Q: The target is a DUF5615 domain-containing protein from Leptospira: MLLYDANLSPNLVEHLSDIFPNSKHVFSLGIQSSDELIWEKAYEKKLIIVTKDNDFNKILEKKGFPPKIIQIKRGNCSTSSVVTLLKENCETIIAFTKNPEAGILFLV

The starting antibody Fv, numbered sequentially along each chain, is: VH: EVTLKESGPALVKPTQTLTLTCTFSGFSATSRDFEVGWIRQPPGKALEWLANIKYNDKKRYNPSLKNRLTISKDTSKNQVVLTMTNMDPVDTATYYCARWGLTAFDVWGQGTMVTVSS VL: DIQMTQSPSSLSASVGDRVTITCLASEDIDGFLAWYQQKPGKAPKLLIYAADDLESGVPSRFSGSGSGTDYTLTISSLQPEDFATYYCQQSDSLPYTFGGGTKVEIK

Here is the predicted structure of the unmutated complex.
């Protein structure tokens, strides 16, 4: 369901496996060094990109979605803080995945 | 209001099987965020995690207890049940059930004291 | 298993004091750290989850901090009702493990 970018811990896959099943981390796919590869893989596998920074915004403007982006806008945060944030926003995230007019979701 | 309450025997003989029931209210066993666990505390000592059960019946056990534990739930009765086999005097403790929140146990039962003695 | 070492094991303090309790994990637990307060004869009460998130209804004089292996609970101005035993717990990996506790006593 989700594709976690390199600025997020690979441990998110396990910690969130019950809520966001079939999620991947870029390290497990070997694509962590290229935003274009991440974009292409997310499109191919129908995954939503989750990231802490705005690197994908220019690609989104140029190519449009899918894939969709979830951008975490909390500054320095632990993996536990990310888990908490995504769990608290689970219904919002699910609604976002189904919204045909929204390509990016900001979580604060 | 979220509540949990432990029930079971106060006294168990060595080698017997302990069965504890956690009756909860104010939250649902069918919710995707449902998770309840059991924790024990020997008198004057630290807390020890025993087991958790999730809405989808996924179970997690403390490996140090070597298959002595079984956790189950009855969603129709709002109950979680812990069974612990081959009780020993070292298992004397207060046993708590608690709701697992986001990353920690956020609501606890009052606890039930279980003494294992001949 | 991840070992959780609390220090000190006990301390004496006066009302109004700033109190600091530390918890050291044997491995990086990446902020999966909770703090509980327990009074004699009572169940534990959650104070802090995710290292620094204050549980609803907990007074703001309680705060958590730390990262990696080193975590701290701070009580900024100790109150009479804060004399209790405090436990940390890691939830990064199974089995979930607790610290040995810190007893805070009146001086």

How does it sit?

A: All structures and binding effects here are computed predictions, not measurements. VH Arg32 hydrogen-bonds to the backbone of target Ile19, VH Lys54 salt-bridges target Asp18, and VH Leu102 rests against target Lys87 and Glu88. VL Asp30, Gly31 and Phe32 together cover target His15, Thr79, Ser80 and Val83.

Q: VH Tyr55 and Lys58 graze target Asp18; VL Asp92's backbone hydrogen-bonds to target His15. Are VH Tyr55Trp, VH Lys58Arg and VL Asp92Tyr together likely to harm binding?

A: No, likely beneficial, and this becomes the baseline. Arg58 bonds to target Ser17 and Asp18, Tyr92 adds target Asn11, and VH Arg60 pairs with target Glu14. These polar links probably help.

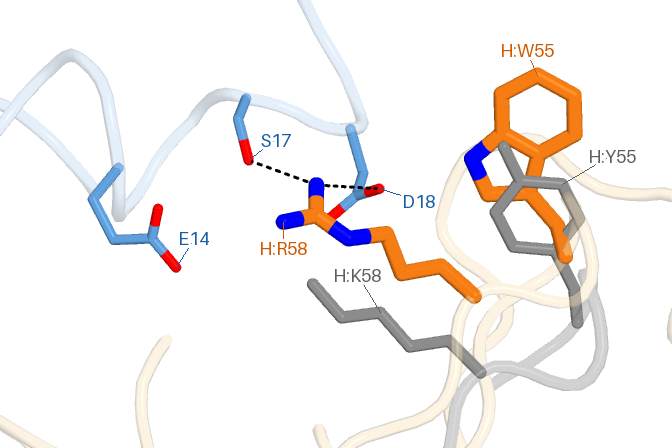
VH Lys58Arg and Tyr55Trp (old gray, new orange) with target Glu14, Ser17 and Asp18 (blue). Dashes in these pictures mark polar contacts in a single prediction; some don't hold up in repeat predictions, and the text doesn't count them.

Q: VH Arg32, VH Lys54 and VL Phe32 meet target Ile19, Asp18 and Val83, respectively. What happens with Arg32Ile, Lys54Asn and Phe32Asn?

A: Predicted binding drops sharply, with no reliable pose. Losing positive charges and an aromatic ring may explain it.

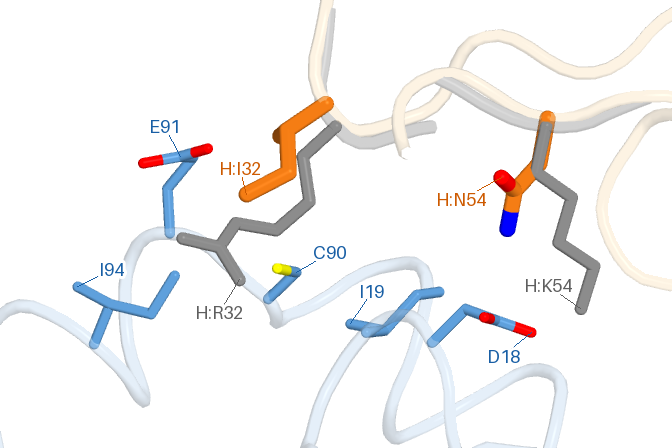
VH Arg32Ile and Lys54Asn on the baseline pose, with target Asp18, Ile19 and Cys90.

Q: VH Asp33 lacks steady contact, VH Lys54 and Asn56 engage target Asp18, and VL Tyr92 bonds to target Asn11 and His15. Do Asp33Leu, Lys54His, Asn56Val and Tyr92Asn strengthen or weaken the complex?

A: They greatly strengthen the modeled complex and carry forward. Leu33 nestles against target Ile19 and Lys87, His54 and Val56 touch Asp18 without polar bonds, and Asn92 keeps only the His15 bond. New hydrophobic packing plausibly outweighs the losses, though no edit is isolated.

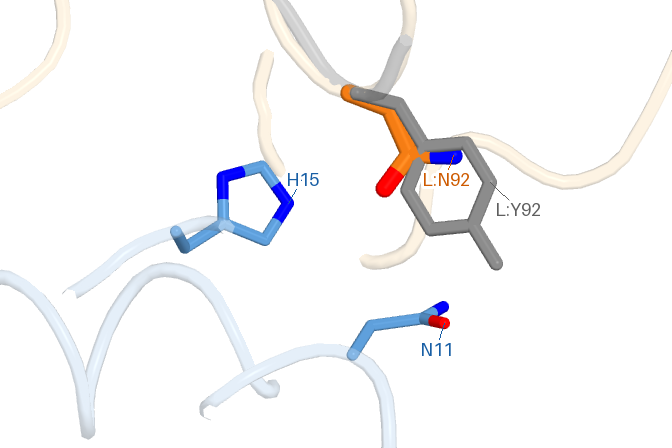
VL Tyr92Asn with target Asn11 and His15.

Q: VH Leu33 has that packing, VH Arg58 pairs with target Asp18, and VL Asp30 bonds to target Thr79 and Ser80. How would you classify binding after Leu33Glu, Arg58His and Asp30Asn?

A: Greatly decreased in prediction, without a dependable pose. Glutamate probably suits the hydrophobic contact poorly, and histidine is usually uncharged.

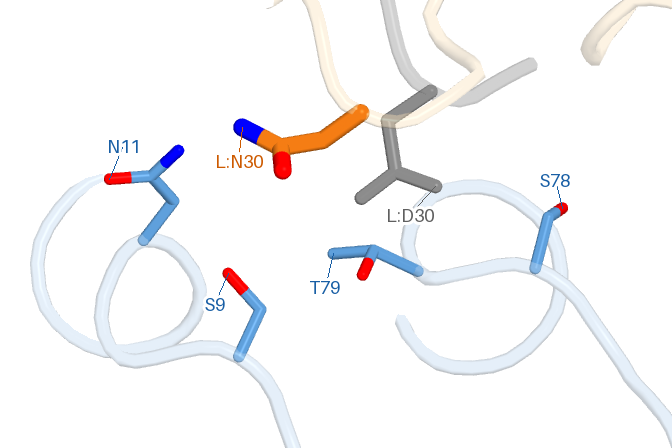
VL Asp30Asn with target Ser78 and Thr79.

Q: VH Leu102 lies against target Lys87 and Glu88, and VL Asp30 and Phe32 against target Thr79. Would Leu102Asn, Asp30Ser and Phe32Ser be preferred over the baseline?

A: No, the baseline is predicted to bind far better. The pose is uncertain; small polar replacements probably sacrifice packing.

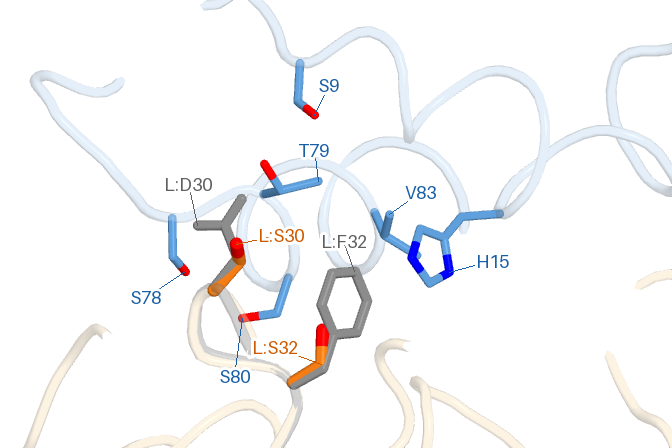
VL Asp30Ser and Phe32Ser on the baseline pose, with target His15, Thr79 and Val83.

Q: VH His54 touches target Asp18, and VH Arg58 salt-bridges it. Are His54Asp and Arg58Lys likely to hurt?

A: Yes, likely harmful. Lys58 merely brushes target Ser17, while VH Asp54 and Glu35 sit near Asp18, suggesting charge repulsion.

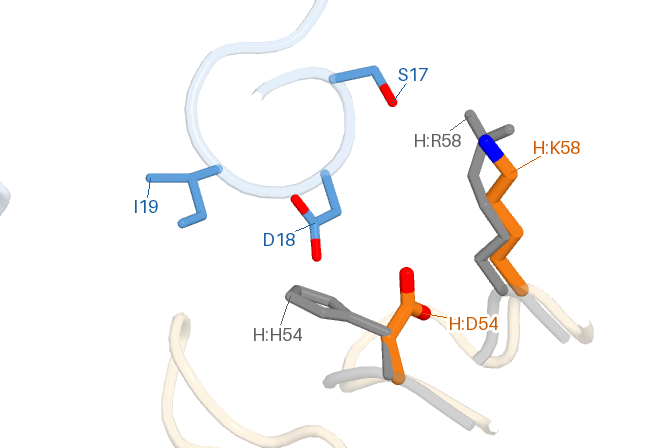
VH Arg58Lys and His54Asp with target Ser17, Asp18 and Ile19.

Q: VH Arg60 salt-bridges target Glu14 and Asp18; VL Ser91 grazes target His15. What happens with Arg60Ala and Ser91Thr?

A: Predicted binding decreases. Thr91 still only grazes His15, while alanine forfeits both salt bridges, the likelier cause.

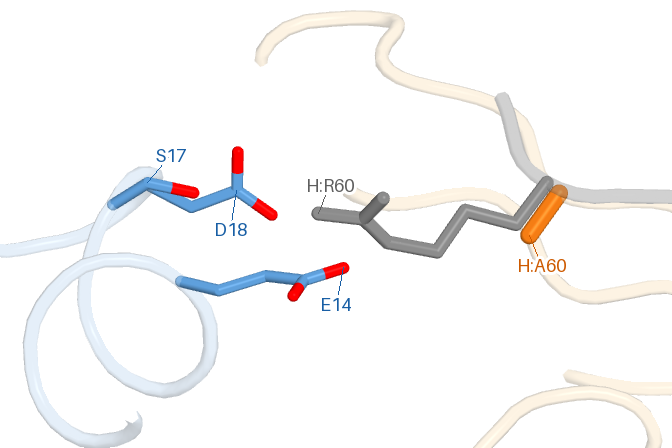
VH Arg60Ala with target Glu14, Ser17 and Asp18.

Q: VH Gly101 skims target Lys87; VL Phe32 covers target His15 and Val83. Do Gly101Glu and Phe32Leu strengthen or weaken the complex?

A: They are predicted to weaken it severely, leaving no convincing pose. Glutamate may crowd the loop, and leucine may cover less than the ring.

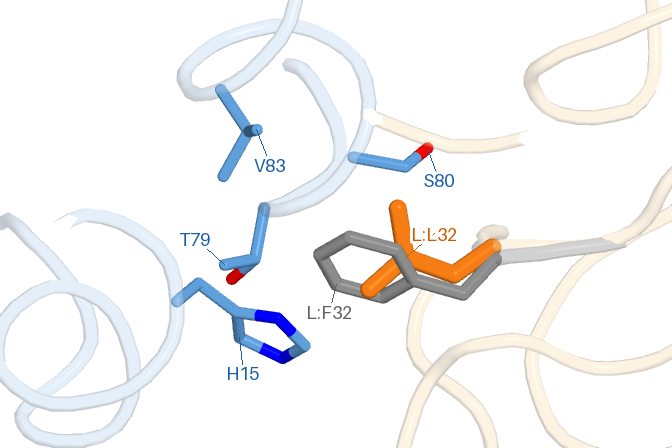
VL Phe32Leu on the baseline pose, with target His15, Thr79, Ser80 and Val83.

Q: VH His54 and Val56 rest against target Asp18. How would you classify binding after the reversions His54Lys and Val56Asn?

A: Increased in prediction, making this the baseline. Lys54 regains its salt bridge and Asn56 its hydrogen bond to Asp18, whose backbone now bonds to VH Trp55. That carboxylate apparently prefers charged and polar partners.

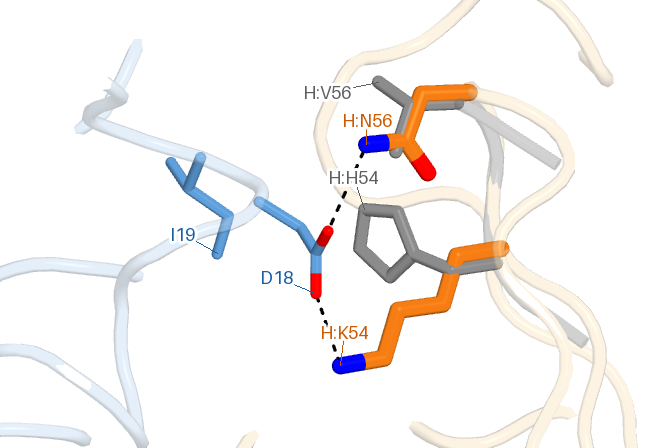
VH His54Lys and Val56Asn with target Asp18 and Ile19.

Q: VH Leu33 and Leu102 both contact target Lys87; VL framework Tyr49 brushes target Thr84 and Glu88. Would Leu33Phe, Leu102Phe and Tyr49Lys be preferred?

A: No, predictions strongly favor the baseline. No trustworthy pose emerges; the rings may be too bulky.

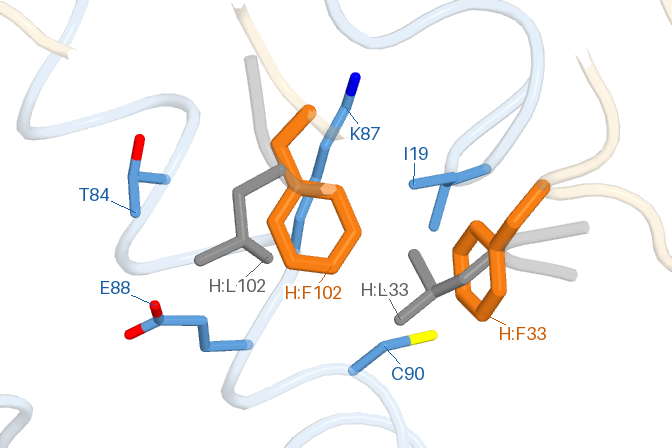
VH Leu102Phe and Leu33Phe with target Ile19, Lys87 and Glu88.

Q: VH Arg58 bonds to target Ser17 and Asp18, and VL Asp30 to target Thr79. VH Gly101 and VL Asp53 graze target Lys87 and Thr84, respectively. Is a trial of Arg58Ile, Gly101Pro, Asp30Ser and Asp53Glu likely to hurt?

A: Yes, likely harmful. Glu53 gains a salt bridge to target Arg74 and Pro101 remains peripheral, but Ile58 loses both bonds and Ser30 keeps only a backbone bond to target Ser80. The losses seem to dominate.

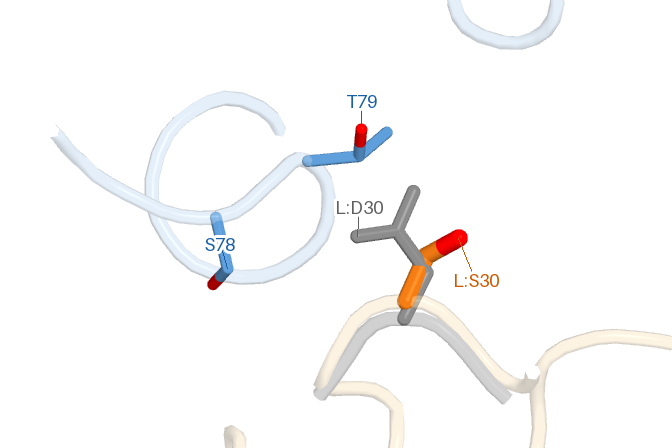
VL Asp30Ser with target Ser78 and Thr79.

Q: VH Arg32 contacts target Ile19, Cys90 and Ile94, VH Arg58 holds target Ser17 and Asp18, and VL Ser91 skims target His15. What happens with Arg32Tyr, Arg58Phe and Ser91Leu?

A: Computed binding falls steeply, and the pose is unresolved. Aromatic rings probably cannot replace the arginines' polar bonds.

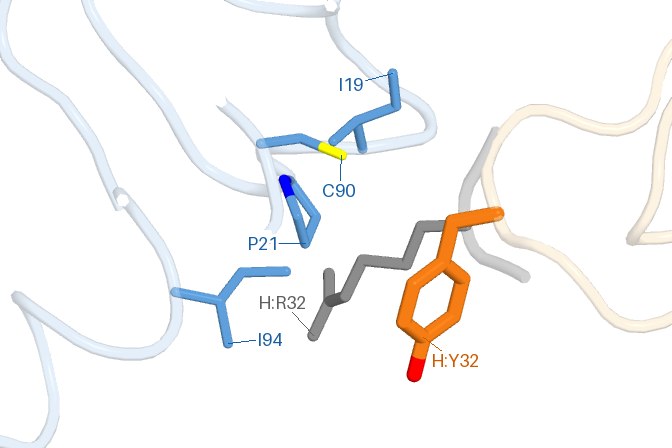
VH Arg32Tyr with target Ile19, Pro21, Cys90 and Ile94.

Q: VH Asn56 bonds to target Asp18, VH Arg60 now lacks steady contact, VH Leu102 meets target Lys87, and VL Ser91 skims target His15. Do Asn56Pro, Arg60Tyr, Leu102Asn and Ser91Asp strengthen or weaken the complex?

A: They greatly weaken it in prediction, with no clear pose. Proline cannot donate hydrogen bonds, and losing leucine's packing may compound that.

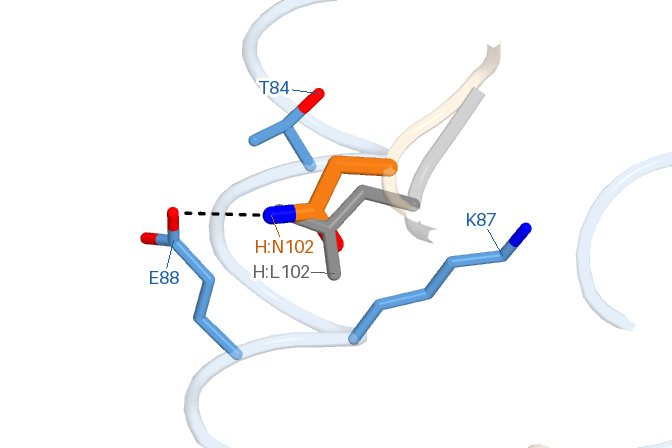
VH Leu102Asn with target Thr84, Lys87 and Glu88.

Q: From those same contacts, how would you classify binding after only VH Arg60Asn and Leu102Gln?

A: Greatly decreased in prediction. Yet Gln102 keeps leucine's contacts and adds target Thr84, while Asn60 stays unengaged. VH Arg58 loses its bond to target Ser17, but the contacts hardly explain so large a drop.

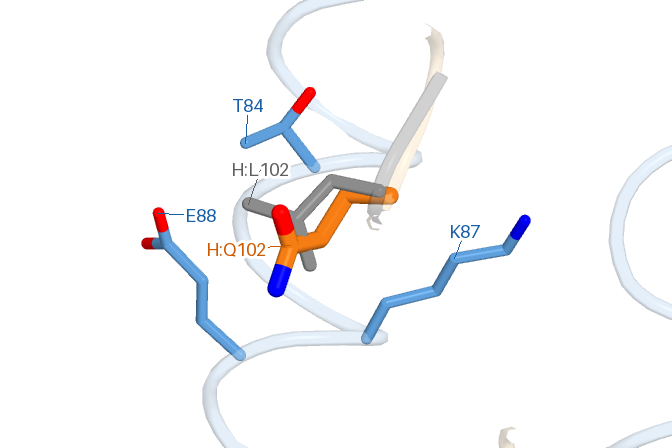
VH Leu102Gln with target Thr84, Lys87 and Glu88.

Q: VH Asn56 bonds to target Asp18, VH Arg60 is unengaged, VH Trp100 brushes target Lys87, and VL Phe32 covers target His15 and Val83. Would Asn56Asp, Arg60Leu, Trp100Leu and Phe32Trp be preferred?

A: No, the baseline is expected to bind far better. Without a reliable pose, repulsion from Asp18 and an oversized Trp32 remain guesses.

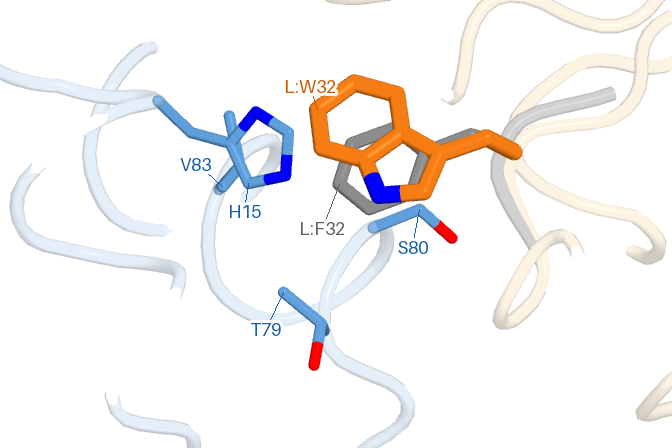
VL Phe32Trp with target His15, Thr79, Ser80 and Val83.

Q: VH Leu33 contacts target Ile19 and Lys87, VL Gly31's backbone bonds to target Ser80, and VL Ser91 grazes target His15. Are Leu33Phe, Gly31Leu and Ser91Phe likely to hurt?

A: Yes, likely very harmful, with no settled pose. Each edit adds bulk, suggesting crowding.

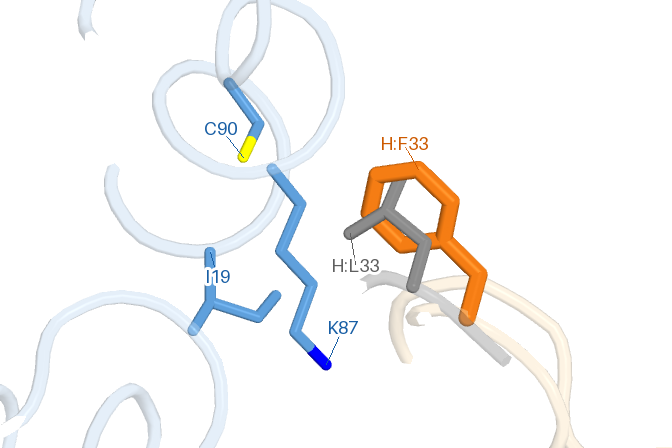
VH Leu33Phe with target Ile19, Lys87 and Cys90.

Q: VH Leu102 meets target Lys87 and Glu88; VL Asp30 and Gly31 bond to target Ser80. What happens with Leu102Tyr, Asp30Asn and Gly31Pro?

A: Predicted binding plunges, and the placement is uncertain. Tyrosine may fit poorly, and proline may distort CDR-L1.

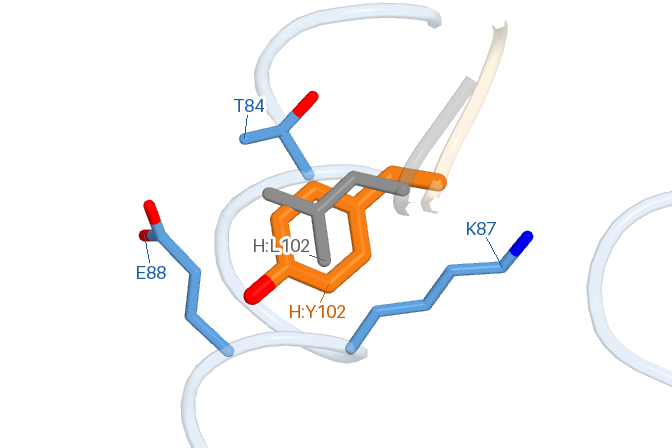
VH Leu102Tyr on the baseline pose, with target Thr84, Lys87 and Glu88.

Q: Which design ranks highest overall?

A: The one carrying VH Asp33Leu, Tyr55Trp and Lys58Arg with VL Asp92Asn, predicted to bind far better than the start through a confidently modeled interface: VH: EVTLKESGPALVKPTQTLTLTCTFSGFSATSRLFEVGWIRQPPGKALEWLANIKWNDRKRYNPSLKNRLTISKDTSKNQVVLTMTNMDPVDTATYYCARWGLTAFDVWGQGTMVTVSS VL: DIQMTQSPSSLSASVGDRVTITCLASEDIDGFLAWYQQKPGKAPKLLIYAADDLESGVPSRFSGSGSGTDYTLTISSLQPEDFATYYCQQSNSLPYTFGGGTKVEIK

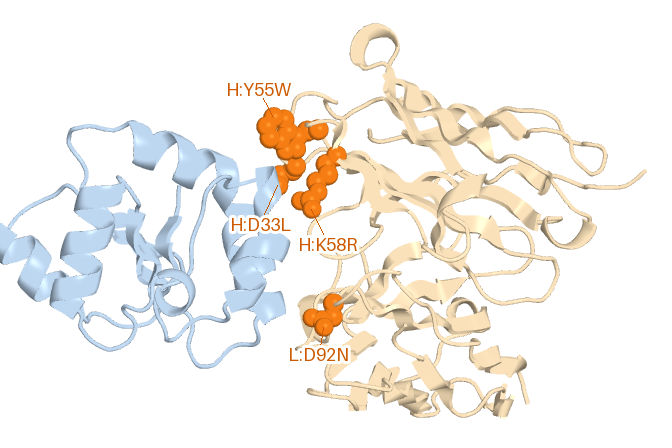
The final complex, target pale blue and binder pale orange, with side chains differing from the start as orange spheres.

Q: What does this target want from a binder?

A: The predictions favor positive charges and hydrogen-bond donors around target Asp18, supplied by VH Lys54, Trp55, Asn56 and Arg58, with VH Arg32 reaching target Ile19's backbone. They favor leucines at VH 33 and 102 against target Lys87, and VL Asp30, Gly31 and Phe32 for hydrogen bonding and aromatic packing around target Thr79 and Ser80.

They disfavor acidic residues beside Asp18, polar or aromatic replacements for those leucines, and resizing VL Gly31 or Phe32. Because every trial combines edits, each single-position preference remains an inference.